A nanobody against the chi subunit of DNA polymerase III

The target is DNA polymerase III subunit chi, from Gammaproteobacteria: MTHATFYMIDETHLAADNDYLLHFACHQAAMSYRQGQKVYILAESKAQAEHIDEYLWQQEPDNFVPHNLIGEGPRGGSPVEIGWPELRHSGRRGILINLSQHAPNFAVTFSQVIDFVPCDEKLKQLARERYKLYRQAGIQLQTATAPDTP

The starting binder is a nanobody (VHH) of 124 residues: QVQLVESGGGLVQAGDSLTLSCAASGRTLSNYDMGWFRQHPGKEREFVASILAIGGRKYYADSVKGRFTISRDDVKNMVYLQMNSLKPEDTAVYYCAAHYVGGSDSEEAYKVYWGQGTQVTVSS

Co-folded model of the target and the binder:
């Protein structure tokens, strides 16, 4: 059974951190990894994926999170794998963190999906469309307010 | 389990070069992503450089780009950090770290192994 949580991001979050969404996604990946889960972070673009990859090397060194971009990791991938649309992640993973604008057709293969409702009205509409598509796919849905700090 | 021992630290003057070595035992490094981290006095540990097992892609902290080079020799089971143009702010204890990436051992993939560190002191 796949469960999805849409985290609502407001102007207060963005005022405190211009890159709140990326930092929150990386924190969620780290928490999931420490709980023994394998994570796939689906970025919107290759450029965003590369930014996440660099950030994870530098974030919280004492709590280092093993990760790789798709194509640069071992067979089966590191516990956290980062990709962008049109790519396939390595092996089975329990957690999908979706930073892309569209609902991936493979979302149902994950136990948990983390998705977002951004501030921008056009991006909110795309999030509503992802929510609808996940519901149609039989994914159990909930929403939550993102924490003040990522 | 892999065990890591750093060496090559010491006291040098600003502008000097120094090579750190990390010797691994217990397991071959061919399935490990390797990294160097450092801890300044009174501060948290920070990332310096890393090198992937597959493909050999290298990453560097902005503060060391252009000055430091990481490399690995899987035959000798060694990882190196070549440090050029050393500055007083490079003074720290340097740690080698390893993370298993060989897919077939999921419990090992959640472990990060650390060496005990080697002191580098750069005087002005």
């Amino acid at each position: 059974m796949t469960h999805a949580t849409f985290y609502m991001i407001d102007e207060t979050h963005l005022a405190a951190d211009n890159d709140y969404l990326l930092h929150f996604a990386c924190h969620q990946a780290a928490m999931s990894y420490r709980q023994g889960q394998k994570v796939y972070i689906l970025a919107e673009s290759k450029a965003q994926a590369e930014h996440i990859d660099e950030y994870l090397w530098q974030q919280e060194p004492d709590n280092f999170v093993p990760h790789n971009l798709i194509g640069e990791g071992p067979r089966g991938g590191s516990p956290v794998e980062i990709g962008w649309p049109e790519l396939r992640h390595s092996g089975r993973r329990g957690i999908l963190i979706n930073l892309s604008q569209h609902a991936p057709n493979f979302a149902v293969t994950f136990s948990q999906v983390i998705d977002f409702v951004p501030c921008d009205e056009k991006l909110k509409q795309l999030a509503r469309e992802r929510y609808k598509l996940y519901r149609q796919a039989g994914i159990q849905l909930q929403t939550a307010t993102a924490p003040d700090t990522p | 389990q892999v065990q890591l021992v750093e060496s090559g630290g010491g006291l040098v003057q600003a502008g000097d070069s120094l090579t750190l070595s990390c010797a691994a035992s217990g397991r071959t490094l061919s399935n490990y992503d390797m990294g160097w981290f450092r801890q300044h006095p009174g501060k948290e540990r920070e990332f310096v450089a890393s090198i992937l097992a597959i493909g050999g892609r290298k990453y560097y902290a902005d503060s060391v780009k252009g000055r430091f080079t990481i490399s690995r020799d899987d035959v000798k089971n060694m990882v190196y950090l070549q440090m050029n143009s050393l500055k007083p702010e490079d003074t720290a204890v340097y740690y080698c770290a390893a993370h298993y990436v060989g897919g077939s051992d999921s419990e090992e993939a959640y472990k990060v192994y650390w060496g005990q560190g080697t002191q580098v002191t750069v005087s002005s």

The site centers on target W57, a helix residue with the hydrophobic P61, F64 and P66 and the acidic D53 and E54 nearby. A target loop from E72 to P79 extends the surface. The nanobody meets the helix with CDR2 and framework side chains, while CDR3 reaches target F64, the loop and Y33.

Residues are numbered sequentially along each chain, without an antibody scheme. Every replacement is made in the best binder so far, called the parent. All structures and binding outcomes here are computational predictions, and none comes from an assay.

Trial 1. L52F puts an aromatic ring in place of a CDR2 leucine that rests against target W57. The calculation disfavors it, and the parent stays. The variant cannot be placed reliably on the target, so one can only suspect that a rigid, purely nonpolar ring suits this spot less well than leucine.

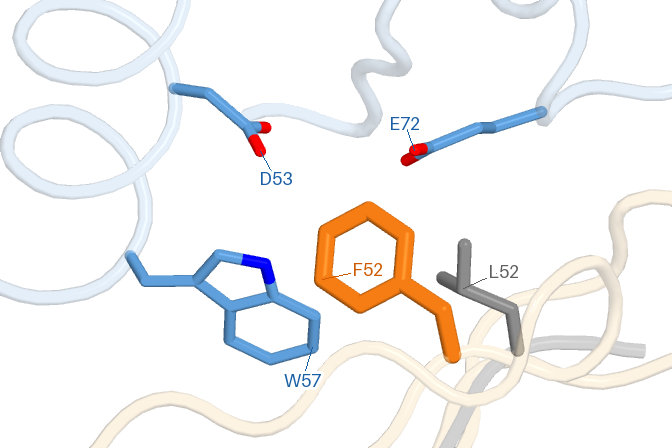
L52F beside target D53, W57 and E72, with the old side chain gray, the new one orange and the target's residues blue. The close-ups each come from a single predicted structure, whose polar contacts are dashed; some don't hold up in repeat predictions, and the text doesn't count them.

Trial 2. Y59K, G103E and Y110Q come together. Binder Y59 hydrogen-bonds to target D53 and lies across D53, E54 and W57. In CDR3, G103 grazes target R75, while Y110 contacts target Y33, G36 and P79, with a backbone hydrogen bond to Y33. The set is disfavored and dropped. No dependable pose emerges; losing the tyrosine on the helix is a plausible cost, but the three effects cannot be separated.

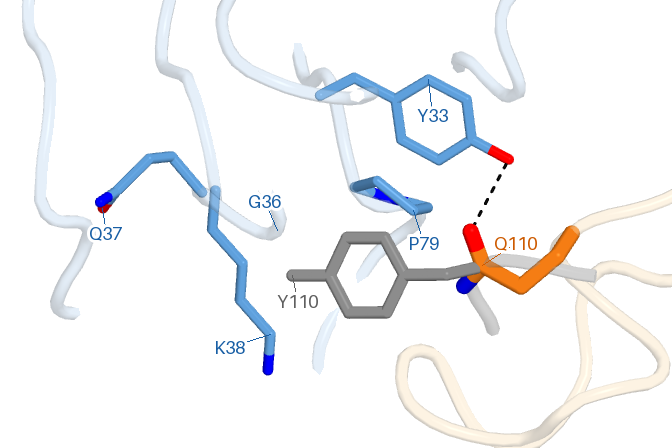
Y110Q with target Y33, G36, K38 and P79.

Trial 3. D33I and R57L make two charged positions hydrophobic. Binder D33, in CDR1, only brushes target H67, whereas R57, in CDR2, forms salt bridges with target D53 and E72. The calculation strongly disfavors the pair. The binding mode is unresolved, but leucine cannot pair with carboxylates, which may account for part of the loss.

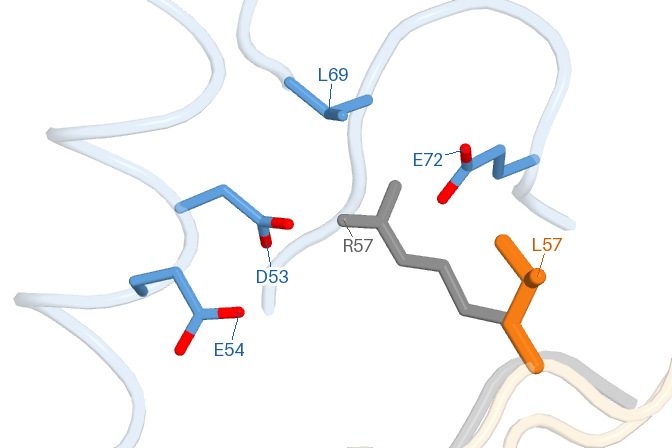
R57L, with the variant laid onto the parent's pose, near target D53, E54, L69 and E72.

Trial 4. I54W enlarges a CDR2 residue that leans on target P74. The calculation is about indifferent, so the parent keeps isoleucine. The tryptophan finds no lasting contact. Elsewhere, binder D33 and F37 meet target W57 and binder R57 bridges to target E50, while binder Y110 leaves target G36. These gains and losses may simply cancel.

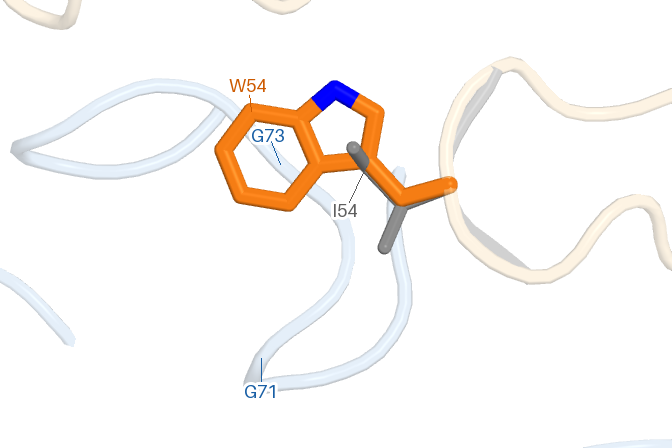
I54W, with the old binder laid onto the new pose, near target G71 and G73.

Trial 5. S50P, R57H and V101L alter the CDR2 serine against target W57, the arginine paired with target D53 and E72, and the CDR3 valine on target P74. This combination is strongly disfavored, and the model settles on no clear complex. Proline could distort the strand leading into CDR2, and a mostly neutral histidine is probably a poor substitute for arginine between two acids.

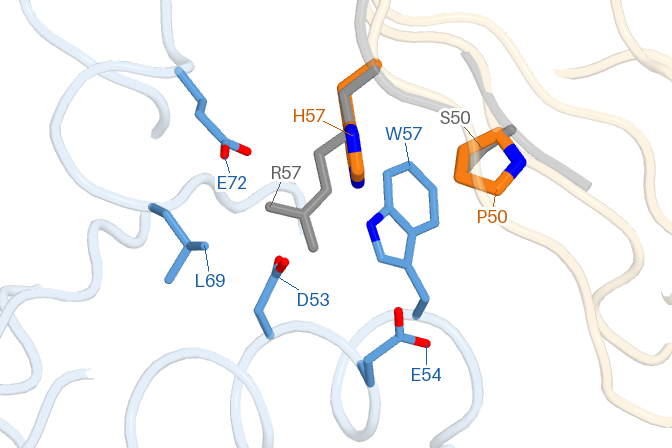
R57H and S50P, with the variant laid onto the parent's pose, near target D53, W57 and E72.

Trial 6. H99F and A109M both lie in CDR3, where H99 contacts target F64 and P66, and A109 only skims target Y33, P66 and P79. The calculation strongly favors the pair, which becomes the parent. F99 now sits against target W57 and F64, and M109 reaches target P79, although binder Y110 loses target G36. Fuller nonpolar coverage of these rings is the likely benefit, but neither replacement can be credited alone.

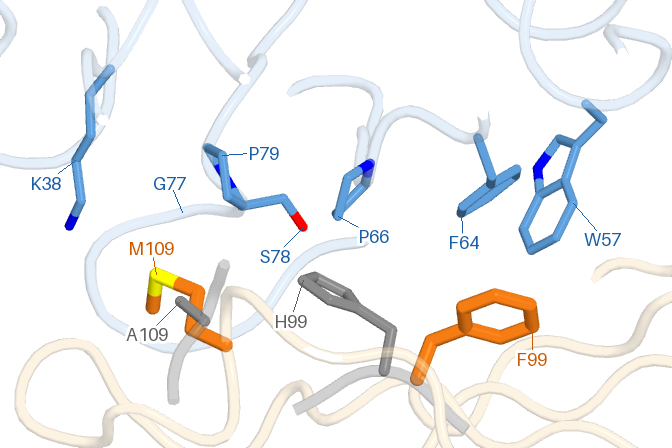
H99F and A109M with target W57, F64, P66 and P79.

Trial 7. S50P is paired with Y59E. Both old residues touch target W57, and the tyrosine also engages target D53 and E54. The variant is strongly disfavored by the calculation. There is no trustworthy pose to inspect, but glutamate would bring negative charge toward two acids, on top of any backbone strain from proline.

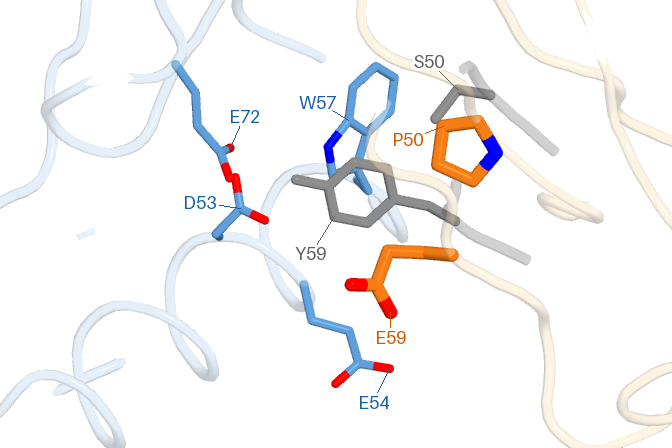
Y59E and S50P with target D53, E54 and W57.

Trial 8. L52Y, R57F and Y59E rework CDR2. In this parent, L52 and R57 both touch target E72, the arginine through a salt bridge, and Y59 holds its place on the target helix. The calculation strongly disfavors the trio and yields no reliable complex. Removing a positive charge and adding a negative one probably suits this acidic surface badly, and the part played by Y52 cannot be read.

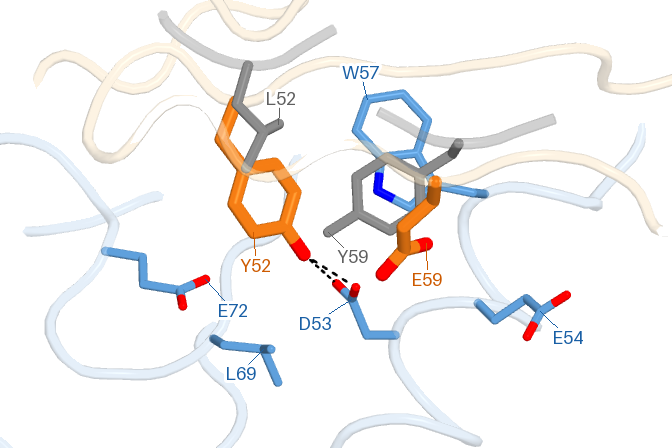
L52Y and Y59E with target D53, E54, W57 and E72.

Trial 9. S50F and Y59I put hydrophobic side chains in place of the serine on target W57 and the tyrosine bonded to target D53. The result is strongly disfavored, and the variant's placement is uncertain. Phenylalanine may crowd the target tryptophan, while isoleucine offers neither tyrosine's flat face nor its hydroxyl.

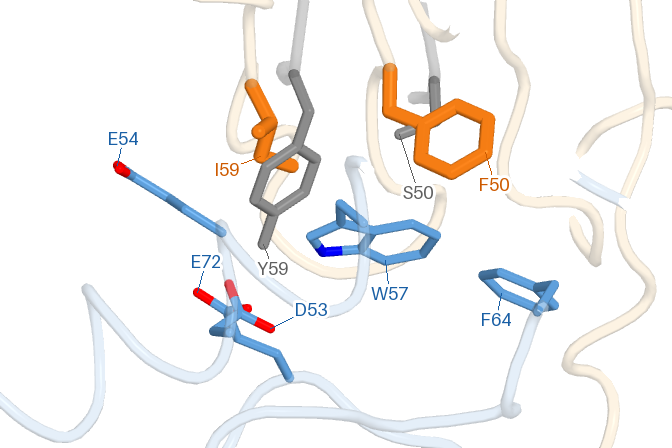
Y59I and S50F with target D53, E54, W57 and F64.

Trial 10. Y110R replaces the CDR3 tyrosine that lies against target Y33 and P79 and makes a backbone hydrogen bond to Y33. Strongly favored by the calculation, it is carried forward. Yet R110 only grazes target Y33, and no new interaction appears. The contacts do not explain this gain.

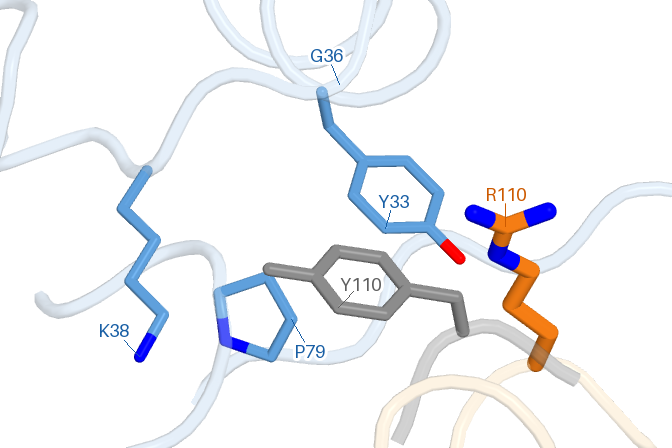
Y110R with target Y33, G36, K38 and P79.

Trial 11. L52Y comes with G55S and G102S. The leucine touches target W57 and E72, and neither glycine has a persistent contact. The calculation favors the set, making it the parent. Y52 hydrogen-bonds to target D53, W57 and H67 and rests against W57 and N68. S55 meets target E72, and S102 lightly brushes the target loop. Binder G103 also gains a backbone hydrogen bond to target K38, and binder W114 a hydrogen bond to target D62. Since phenylalanine at 52 is disfavored in the starting design, the hydroxyl looks useful, although this trial does not isolate it.

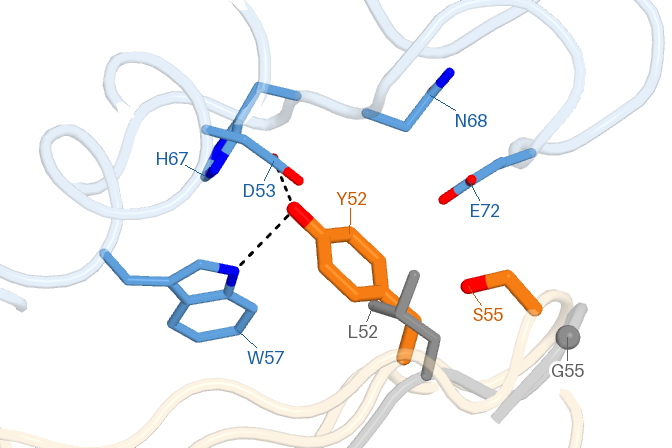
L52Y and G55S with target D53, W57, H67, N68 and E72.

Trial 12. S55H and Y59H introduce histidines where serine touches target E72 and tyrosine spans target D53, E54 and W57. The pair is strongly disfavored. Locally little seems lost: H59 keeps the tyrosine's partners and hydrogen bond, and H55 adds a bond to the backbone of target G71. The hydrogen bonds from binder G103 and W114 disappear, which may contribute, but the local contacts do not account for so large a drop.

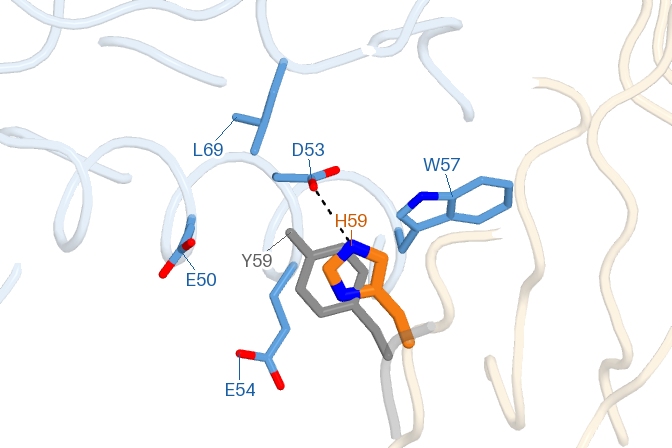
Y59H with target E50, D53, E54 and W57.

Trial 13. S50R, Y52S and S55Y redistribute bulk in CDR2, where S50 touches target W57, Y52 bonds to target D53, W57 and H67, and S55 touches target E72. The calculation strongly disfavors them. R50 hydrogen-bonds to the backbone of target W57 and Q59, but S52 makes none of the tyrosine's bonds. The pose shifts, and binder F47 and F99 leave target W57. The new polar contacts probably fail to repay what is lost around that tryptophan.

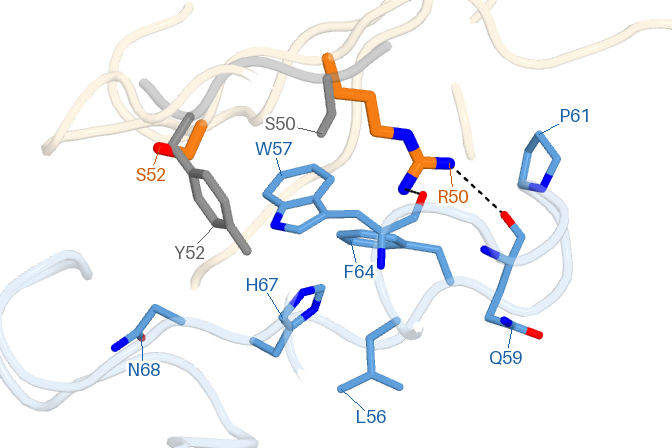
Y52S and S50R with target W57, Q59, F64, H67 and N68.

Trial 14. Y52L alone restores the original leucine in place of the tyrosine bonded to target D53, W57 and H67. It is strongly disfavored, so tyrosine stays. Leucine still touches target W57, but those hydrogen bonds go, as do the ones from binder G103 and W114. This isolates the value of Y52 in this parent and suggests that it helps seat the rest of the nanobody too.

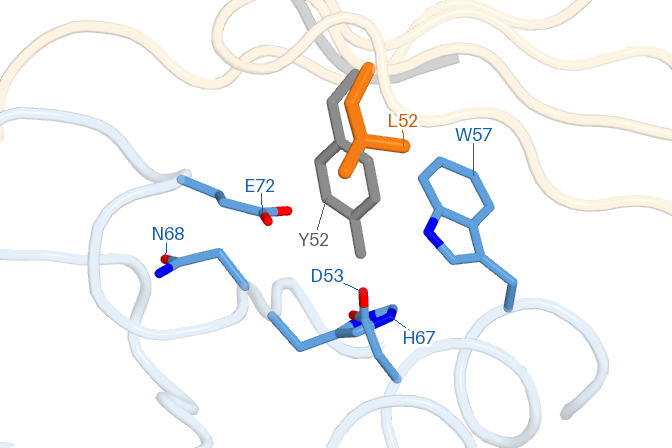
Y52L with target D53, W57, H67 and N68.

Trial 15. S50Y, Y59K and S102M change the serine against target W57, the tyrosine across target D53, E54 and W57, and a serine skimming the target loop. The calculation strongly disfavors the set. Y50 contacts target W57 and F64, K59 forms a salt bridge with target D53, and M102 hardly reaches target R75. However, the binder shifts and its Y52 loses the bond to target D53. Bulk at 50 may be displacing a better arrangement.

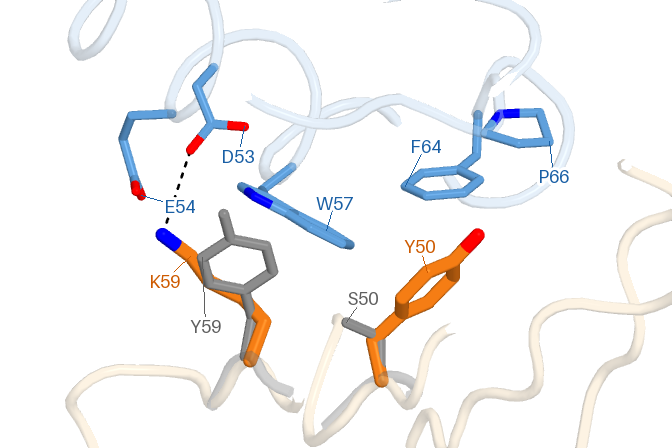
Y59K and S50Y, with the old binder laid onto the new pose, near target D53, E54, W57 and F64.

The best design is the one from trial 11, carrying L52Y, G55S, H99F, G102S, A109M and Y110R. The calculation strongly favors it over the start and models its interface with confidence.

Its sequence is: QVQLVESGGGLVQAGDSLTLSCAASGRTLSNYDMGWFRQHPGKEREFVASIYAISGRKYYADSVKGRFTISRDDVKNMVYLQMNSLKPEDTAVYYCAAFYVSGSDSEEMRKVYWGQGTQVTVSS

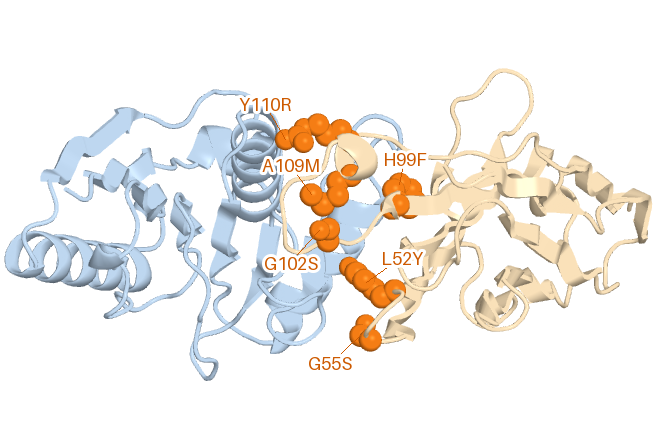
The whole final complex, with the target pale blue, the binder pale orange and the side chains that differ from the start as orange spheres.

The predictions favor a binder that surrounds target W57 while satisfying the acids beside it. Tyrosines at binder positions 52 and 59 do both, each offering a ring to the tryptophan and a hydrogen bond to target D53; the evidence is most direct for 52. Binder D33, F47, a small S50 and F99 complete the enclosure, and binder R57 supplies positive charge to target E50 and E72. In CDR3, the nonpolar F99 and M109 are favored as a pair, covering target F64, P66 and P79. Arginine is preferred to tyrosine at 110, for reasons the structure leaves open.

The predictions disfavor leucine or phenylalanine at binder position 52, and give no reward for tryptophan at 54. They also disfavor every variant that replaces binder R57 or Y59 or puts proline or a large residue at 50, though these changes are only tested in combinations. Extra hydrogen bonds or salt bridges bring no net predicted gain when the packing around target W57 is disturbed.